Mutating a minibinder against the bleomycin resistance protein

The target was the bleomycin resistance protein from Bacillales.

Target sequence: MKMIAAIPRFPVSLIQESILFYHKMGFEIVYSDSEYAILSMDKVEIHLFKWSETEGISKLVAQSCRIHVKKVEQFYEKYKDMNIIHPNGVLTRQNWGELDFTIIDLDNNAINFFQ

Starting binder sequence: MRRARISAELAGPDATDEDAALVEVEISPVRPDGTEEPGRYVNFLLADGELYGNGVRFPADREVIRRDPAAILREPAVRAALAERFPDLEFEIA

The two are predicted to dock like this:
Amino acid sequence: MKMIAAIPRFPVSLIQESILFYHKMGFEIVYSDSEYAILSMDKVEIHLFKWSETEGISKLVAQSCRIHVKKVEQFYEKYKDMNIIHPNGVLTRQNWGELDFTIIDLDNNAINFFQ
Amino acid sequence: MRRARISAELAGPDATDEDAALVEVEISPVRPDGTEEPGRYVNFLLADGELYGNGVRFPADREVIRRDPAAILREPAVRAALAERFPDLEFEIA
């Protein structure tokens, strides 16, 4: 038995707007229709699904993940220029030694990039 | 095999976004009585002089596609990607 990967799935209101958002971050489309998108950058894959109120929940519940990267400062400078850095997630050296920052997407999903 | 009408339009709220745009393909299966079922949609990304997504990537003239998004429906690679996604449909450009 072998696990292969973990893939974040983010709820979004508008698939097309979210695709454009993640494309500006450097992600490419693997697959997309009106309800779903599969995005990738390097070996990292993120899925987007269209959230619907018919699921018995009236409000989209944002999700989060962490992505381990190299050159975290270069990612930070790029994403800082897009004005998507979470206000409490600026590039910080944590007490346990990690250097990390957090972005927030159009639907308040969060990605913590760390090295 | 069922018939389906296909069409393509630029999608997205920002017409001034020079970096990227989406081309939305609508696939509408046709009932035996000639009426259309609700459309299904597939998105392709138009960026950096290319059209890509759903297993295809090829050079594409941004201004040609912006003026006539339906041009992508004549590309063999796009038609093959749609056929792979919807193997039971036979497409007719609307």

However plausible they look, all the structures and binding effects here were computed, not measured.

1. With V to I at position 42 and L to I at position 45, the binder was predicted to hold the target less tightly than the starting design, which served as the first reference. Both positions lie on the binder's third strand, where V42 had only grazed target S32 and D33, while L45 had packed against target H23 and I29. The variant could not be placed reliably on the target, so there were no new contacts to inspect and no way to divide the blame. Neither mutation was kept.

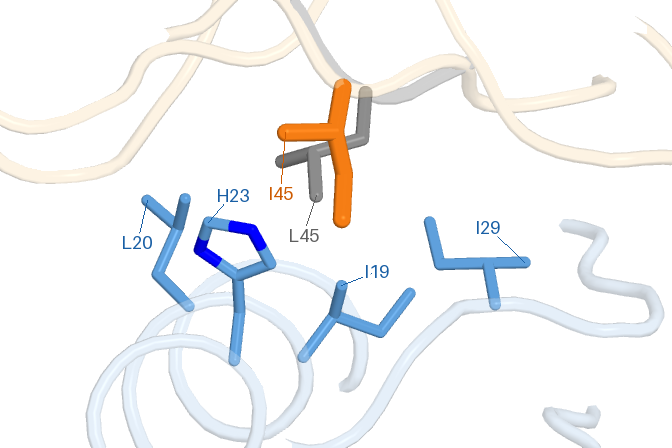
L to I at position 45 beside target I19, L20, H23 and I29, with the old side chain in gray, the new one in orange and the target's residues in blue. Dashes in these pictures mark polar contacts in a single prediction; the text follows the consensus of the predictions, so the two can differ.

2. Against the reference, the variant with L to V at position 45 and A to G at position 47 lost heavily on predicted affinity. Binder L45 had rested on target H23 and I29, and A47, further along the same strand, had brushed H23. No dependable complex emerged. Both mutations remove carbon, and glycine also loosens a strand, so thinner packing and a floppier backbone were both possible causes. The pair was dropped.

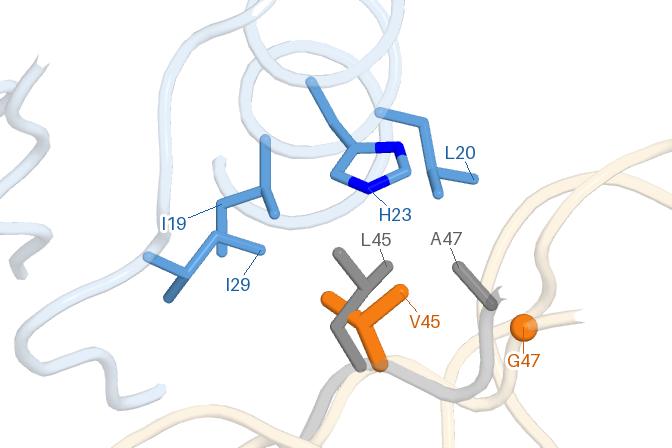
L to V at position 45 and A to G at position 47, with target I19, L20, H23 and I29.

3. L to I at position 45 plus Y to N at position 52 left the design an about equally good binder in the prediction. Binder I45 kept the contacts with target H23 and I29 and added I19. On the fourth strand, Y52 had hydrogen-bonded to target H23 and packed on E28 and I29, whereas N52 made no lasting contact. Binder N54 also moved its backbone hydrogen bond from target V30 to I29, and binder N43 lost its bond to the backbone of target D33. Gains and losses may have cancelled, and isoleucine at 45 was evidently tolerable in this company. The reference stayed unchanged.

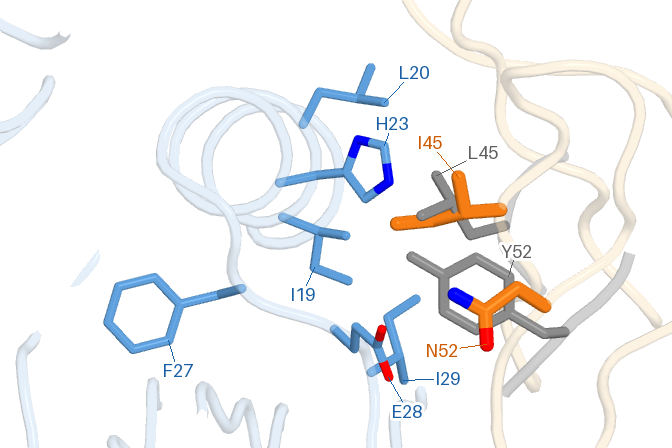
L to I at position 45 and Y to N at position 52, with target I19, L20, H23, F27, E28 and I29.

4. If tested, A to G at position 20 would be expected to come out far behind the reference. This binder loop residue had only skimmed target L20 and H23, yet without its methyl group the model found no convincing bound arrangement. Such light contact hardly explained the size of the loss. Glycine allows many more backbone conformations, so the alanine may have been helping the loop hold its shape, and it was retained.

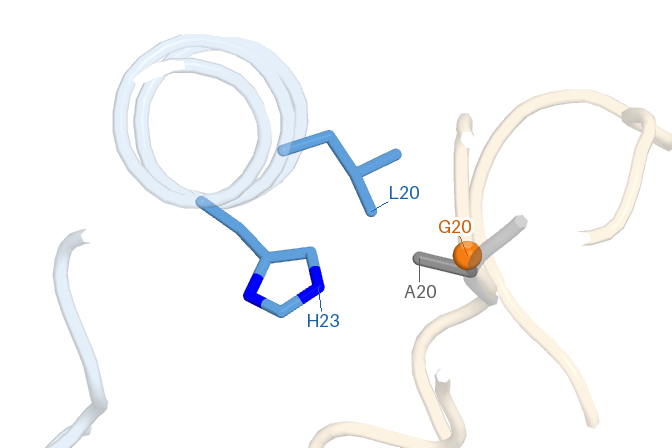
A to G at binder position 20, near target L20 and H23.

5. D to T at position 17 and L to I at position 22, when placed in the reference, shifted predicted binding favorably. In a binder loop, D17 had made no consistent contact, while T17 packed on target L20. On the second strand, I22 kept leucine's contacts with target Q16 and L20 and also reached I19. Threonine's methyl group and isoleucine's different branching plausibly covered this greasy face of the target helix better, though their separate contributions were unknown. The double mutant became the reference.

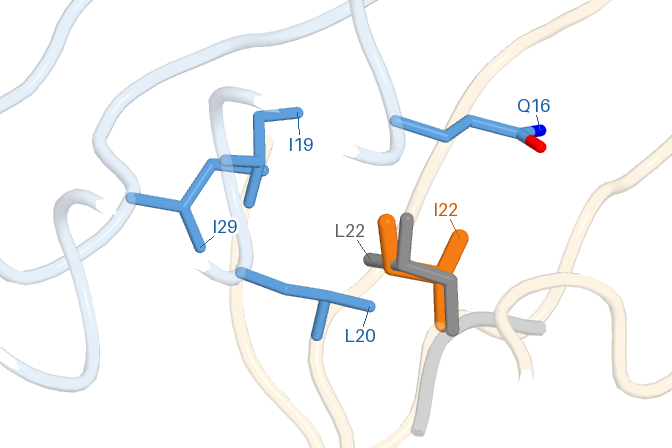
L to I at position 22, with target Q16, I19, L20 and I29.

6. F to Y at position 44 together with E to A at position 84 was likely beneficial for binding, as modelled against the reference. Neither position, on the binder's third strand and third helix respectively, touched the target steadily before or after. Elsewhere, binder E24 gained packing on target Q16, while binder T17 lost its contact with target L20 and binder N54 lost its hydrogen bond to the backbone of target S32. These contacts did not account for the gain, which may have arisen within the binder's own fold. Both mutations were carried forward.

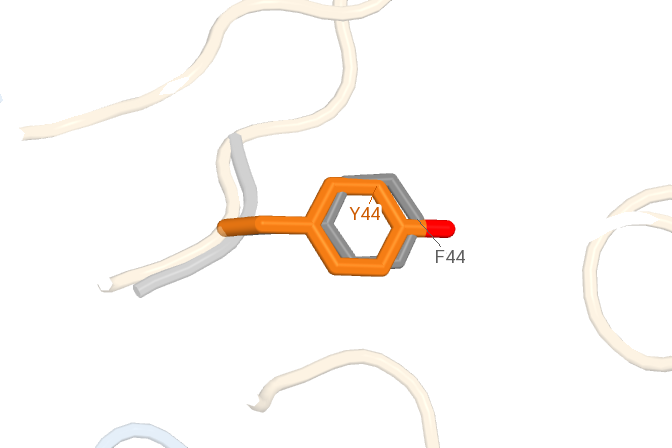
F to Y at position 44, with no target residue close enough to be drawn.

7. With N to P at position 43, the binder appeared in the model to bind far less tightly. N43, on the third strand, had hydrogen-bonded to target Q16 and S32 and to the backbone of D33, packed on S32, and paired its own backbone with that of S32. The proline variant had no trustworthy pose. Proline lacks both a polar side chain and a backbone NH, and it fits poorly into strands, so it probably disrupted this network and the strand pairing together. N43 stayed.

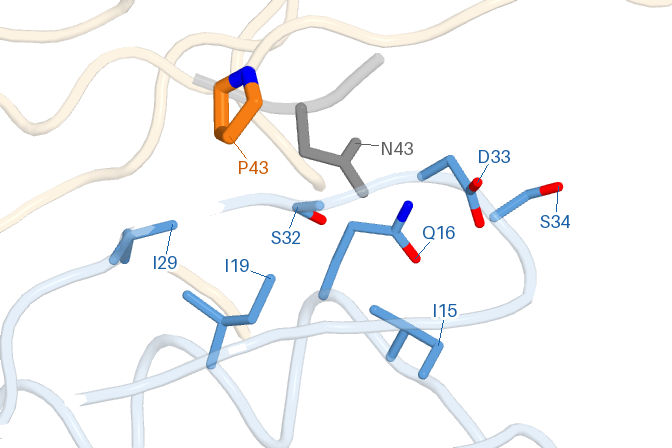
N to P at position 43, with target residues including Q16, S32, D33 and S34.

8. Against the reference, the variant with I to M at position 22 and Y to F at position 52 lost by a wide margin on computed affinity. Binder I22 had packed on target Q16, I19 and L20, and Y52 had bonded to target H23 while lying against E28 and I29. The new complex was too uncertain to read. Phenylalanine lacks the hydroxyl for that bond, but trial 3 had given up the bond with no net cost. That cast some suspicion on the longer, more flexible methionine, without isolating it. Both were discarded.

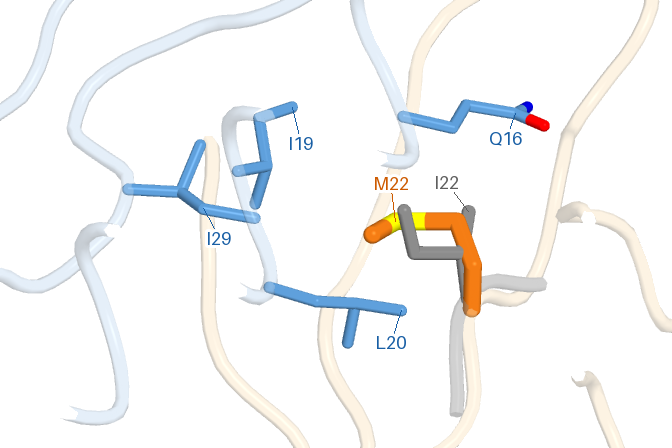
I to M at position 22, with target Q16, I19, L20 and I29.

9. E to R at position 24 left the design a weaker predicted binder. On the second strand, E24 had hydrogen-bonded to target Q16 and packed against it, whereas R24 hardly reached it. Binder A15 also lost its packing on Q16. Binder N54 regained its bond to the target S32 backbone, and binder D14 no longer sat near the like-charged target E17, but these apparently did not compensate. A carboxylate can accept a hydrogen bond from glutamine's amide, and the longer, positive arginine seemed a poor substitute. E24 was kept.

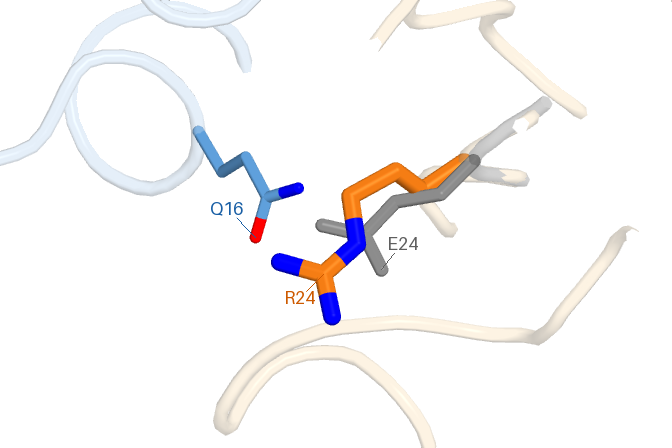
E to R at position 24, next to target Q16.

10. A to R at position 15 with R to Y at position 57 would be expected, if tested, to finish well behind the reference. Binder A15 had packed on target Q16 from a loop, and R57, on the fifth strand, had formed a salt bridge with target E28. No credible pose was obtained. Arginine may have crowded the space that alanine occupied, and neutral tyrosine cannot form a salt bridge, so either could have done the damage. Neither went forward.

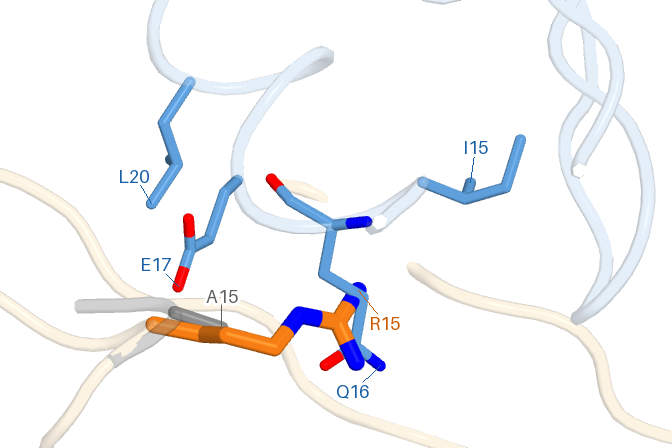
A to R at position 15, with the variant laid onto the earlier design's pose near target I15, Q16, E17 and L20.

11. V to L at position 42, when placed in the reference, moved computed binding in a favorable direction. Binder V42 had made only glancing contact with target Y31, S32 and D33, while L42 packed properly on Y31 and D33. Binder N54 recovered its bond to the target S32 backbone, although E24 lost its packing on target Q16 and Y52 its bond to target H23. As this mutation came alone, the credit was its own, and leucine's extra reach toward the tyrosine ring was the likely reason. This became the new reference.

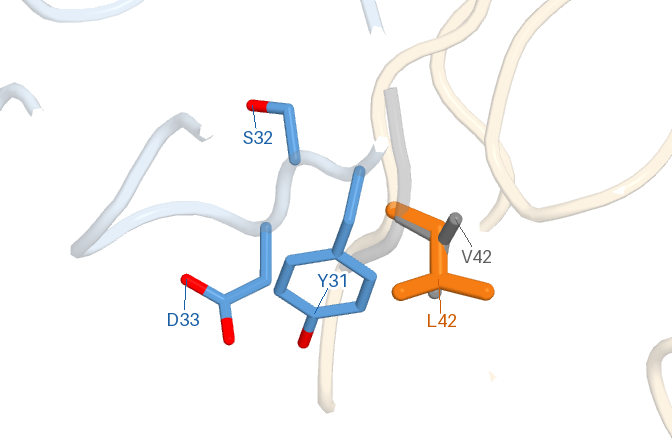
V to L at position 42, with target Y31, S32 and D33.

12. A to M at position 11 combined with L to Q at position 42 was predicted to be highly detrimental relative to the reference. Binder A11, in a loop, had just brushed target Q16, and L42 had packed on target Y31 and D33. The variant did not settle into a reliable complex. A polar amide at 42 would plausibly suit that packing less well than leucine, but methionine's bulk at 11 might also have interfered. Both were rejected.

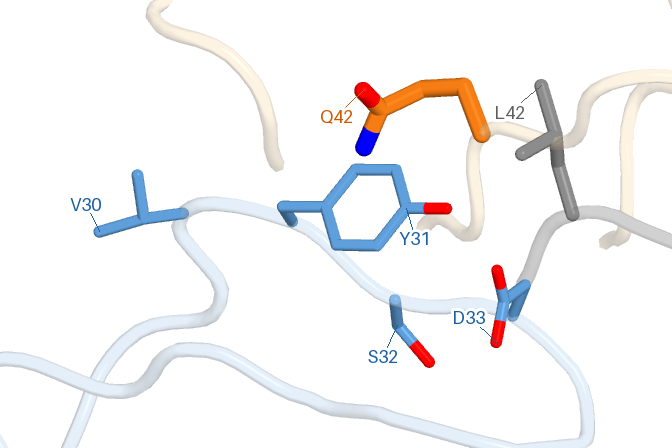
L to Q at position 42, with target V30, Y31, S32 and D33.

13. With I to W at position 22 and R to N at position 57, the modelled binder appeared to grip the target much less tightly. Binder I22 had fitted against target Q16, I19 and L20, and R57 had paired with target E28. Again the binding arrangement was unresolved. Tryptophan may have been too large for the spot on the helix, and asparagine is short and uncharged, so there were two candidate causes. The reference stood.

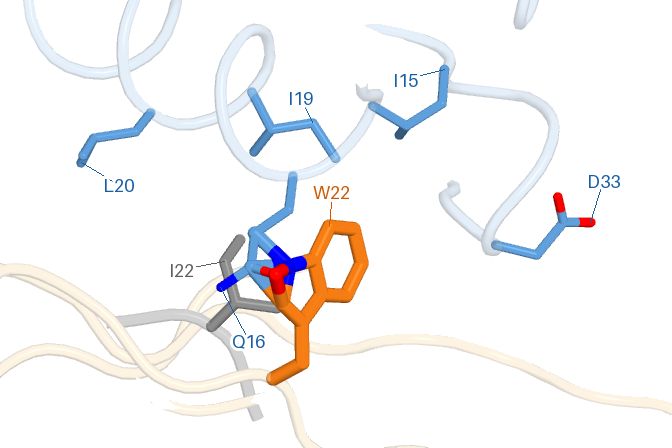
I to W at position 22, with target I15, Q16, I19, L20 and D33.

14. Against the reference, the variant with N to L at position 54 lost badly on predicted affinity. In its binder loop, N54 had made a backbone-to-backbone hydrogen bond with target V30, bonded to the backbone of S32 and packed on Y31. L54 kept only the packing. Leucine is similar in size but has no side-chain amide, and the loss of the V30 bond as well suggested that the loop had shifted. This stretch of exposed target backbone seemed to need a polar partner, and N54 remained.

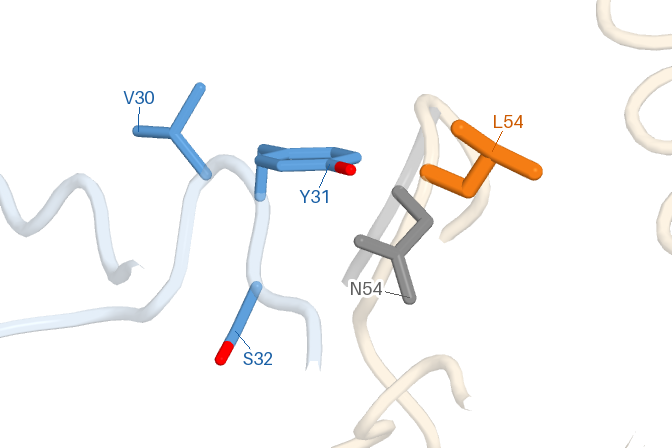
N to L at position 54, with target V30, Y31 and S32.

15. D to E at position 48 plus R to Q at position 57 left the design a much weaker binder by prediction. Binder loop position 48 only grazed target H23 with either acid. Q57, however, made no stable contact where R57 had formed the salt bridge with target E28, and renewed packing of binder E24 on target Q16 did not make up the difference. The lost charge pair was the likelier cause, consistent with trials 10 and 13, although R57 was never mutated alone. Neither mutation was kept.

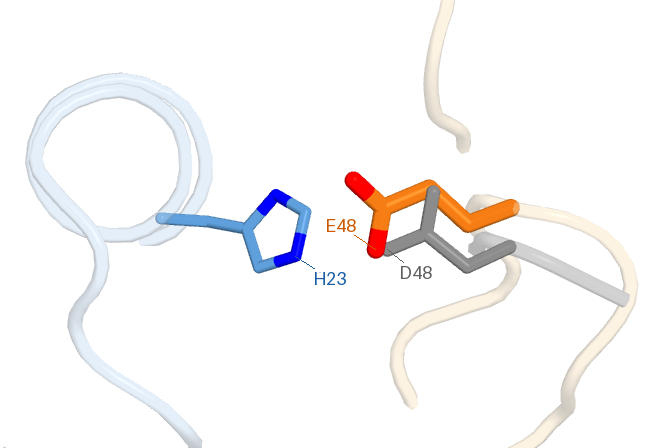
D to E at position 48, near target H23.

16. L to V at position 42 with L to F at position 46 should, if tested, come out behind the reference according to the prediction. Binder L42 had packed on target Y31 and D33, but V42 merely skimmed S32 and D33. Position 46, on the same strand, had no steady target contact with either residue. The result mirrored trial 11 and pointed to valine being too short, though an effect of F46 on the fold could not be excluded. The pair was dropped.

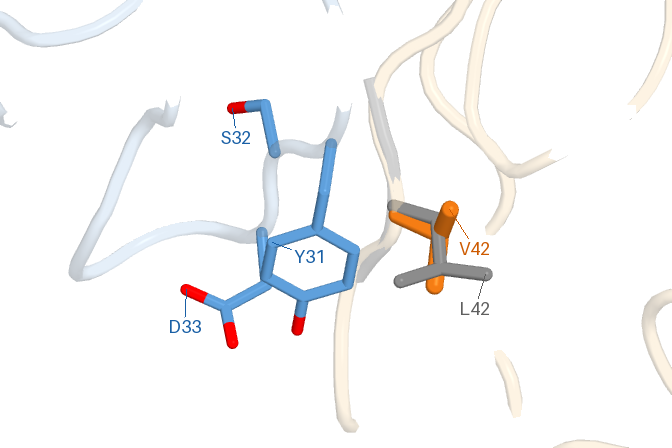
L to V at position 42, with target Y31, S32 and D33.

The best design overall was the one from trial 11, with a confidently modelled interface and predicted binding far better than the start. It carried D to T at position 17, L to I at position 22, V to L at position 42, F to Y at position 44 and E to A at position 84.

Final binder sequence: MRRARISAELAGPDATTEDAAIVEVEISPVRPDGTEEPGRYLNYLLADGELYGNGVRFPADREVIRRDPAAILREPAVRAALAARFPDLEFEIA

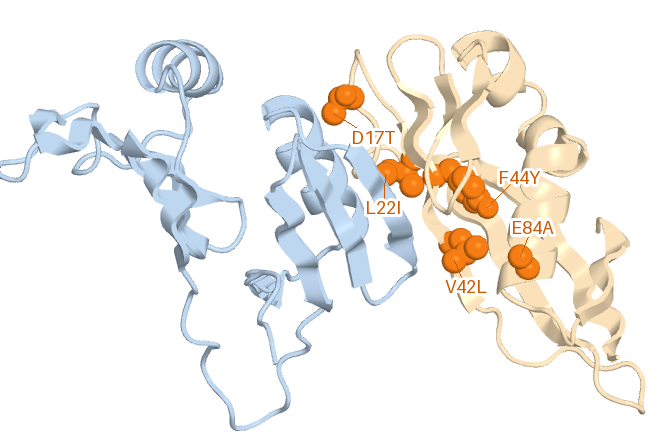
The whole final complex, with the target in pale blue, the binder in pale orange and the side chains that differ from the start as orange spheres.

Along the target's strand from E28 to D33 and the adjoining S34, the predictions favored backbone pairing backed by polar side chains. Binder Y41, N43 and N54 paired with target S34, S32 and V30 respectively, and the two asparagines supplied further hydrogen bonds. Leucine at binder position 42 reached target Y31 and D33 better than valine, and a positive arginine at 57 appeared to be the preferred partner for target E28.

On the target helix, the predictions favored medium-sized aliphatic packing, with binder I22 on Q16, I19 and L20, T17 on L20, and L45 spanning H23 and the neighboring strand's I29. Target Q16 suited hydrogen-bonding partners, namely binder E24 and N43. Binder Y52 added packing, but its bond to target H23 seemed dispensable.

The clearest things to avoid in the binder, each predicted to hurt on its own, were proline at 43, leucine at 54, glycine at 20 and arginine at 24. On the weaker evidence of paired mutations, the predictions also argued against removing the charge at 57, putting methionine or tryptophan at 22, shortening 45 or making 42 polar.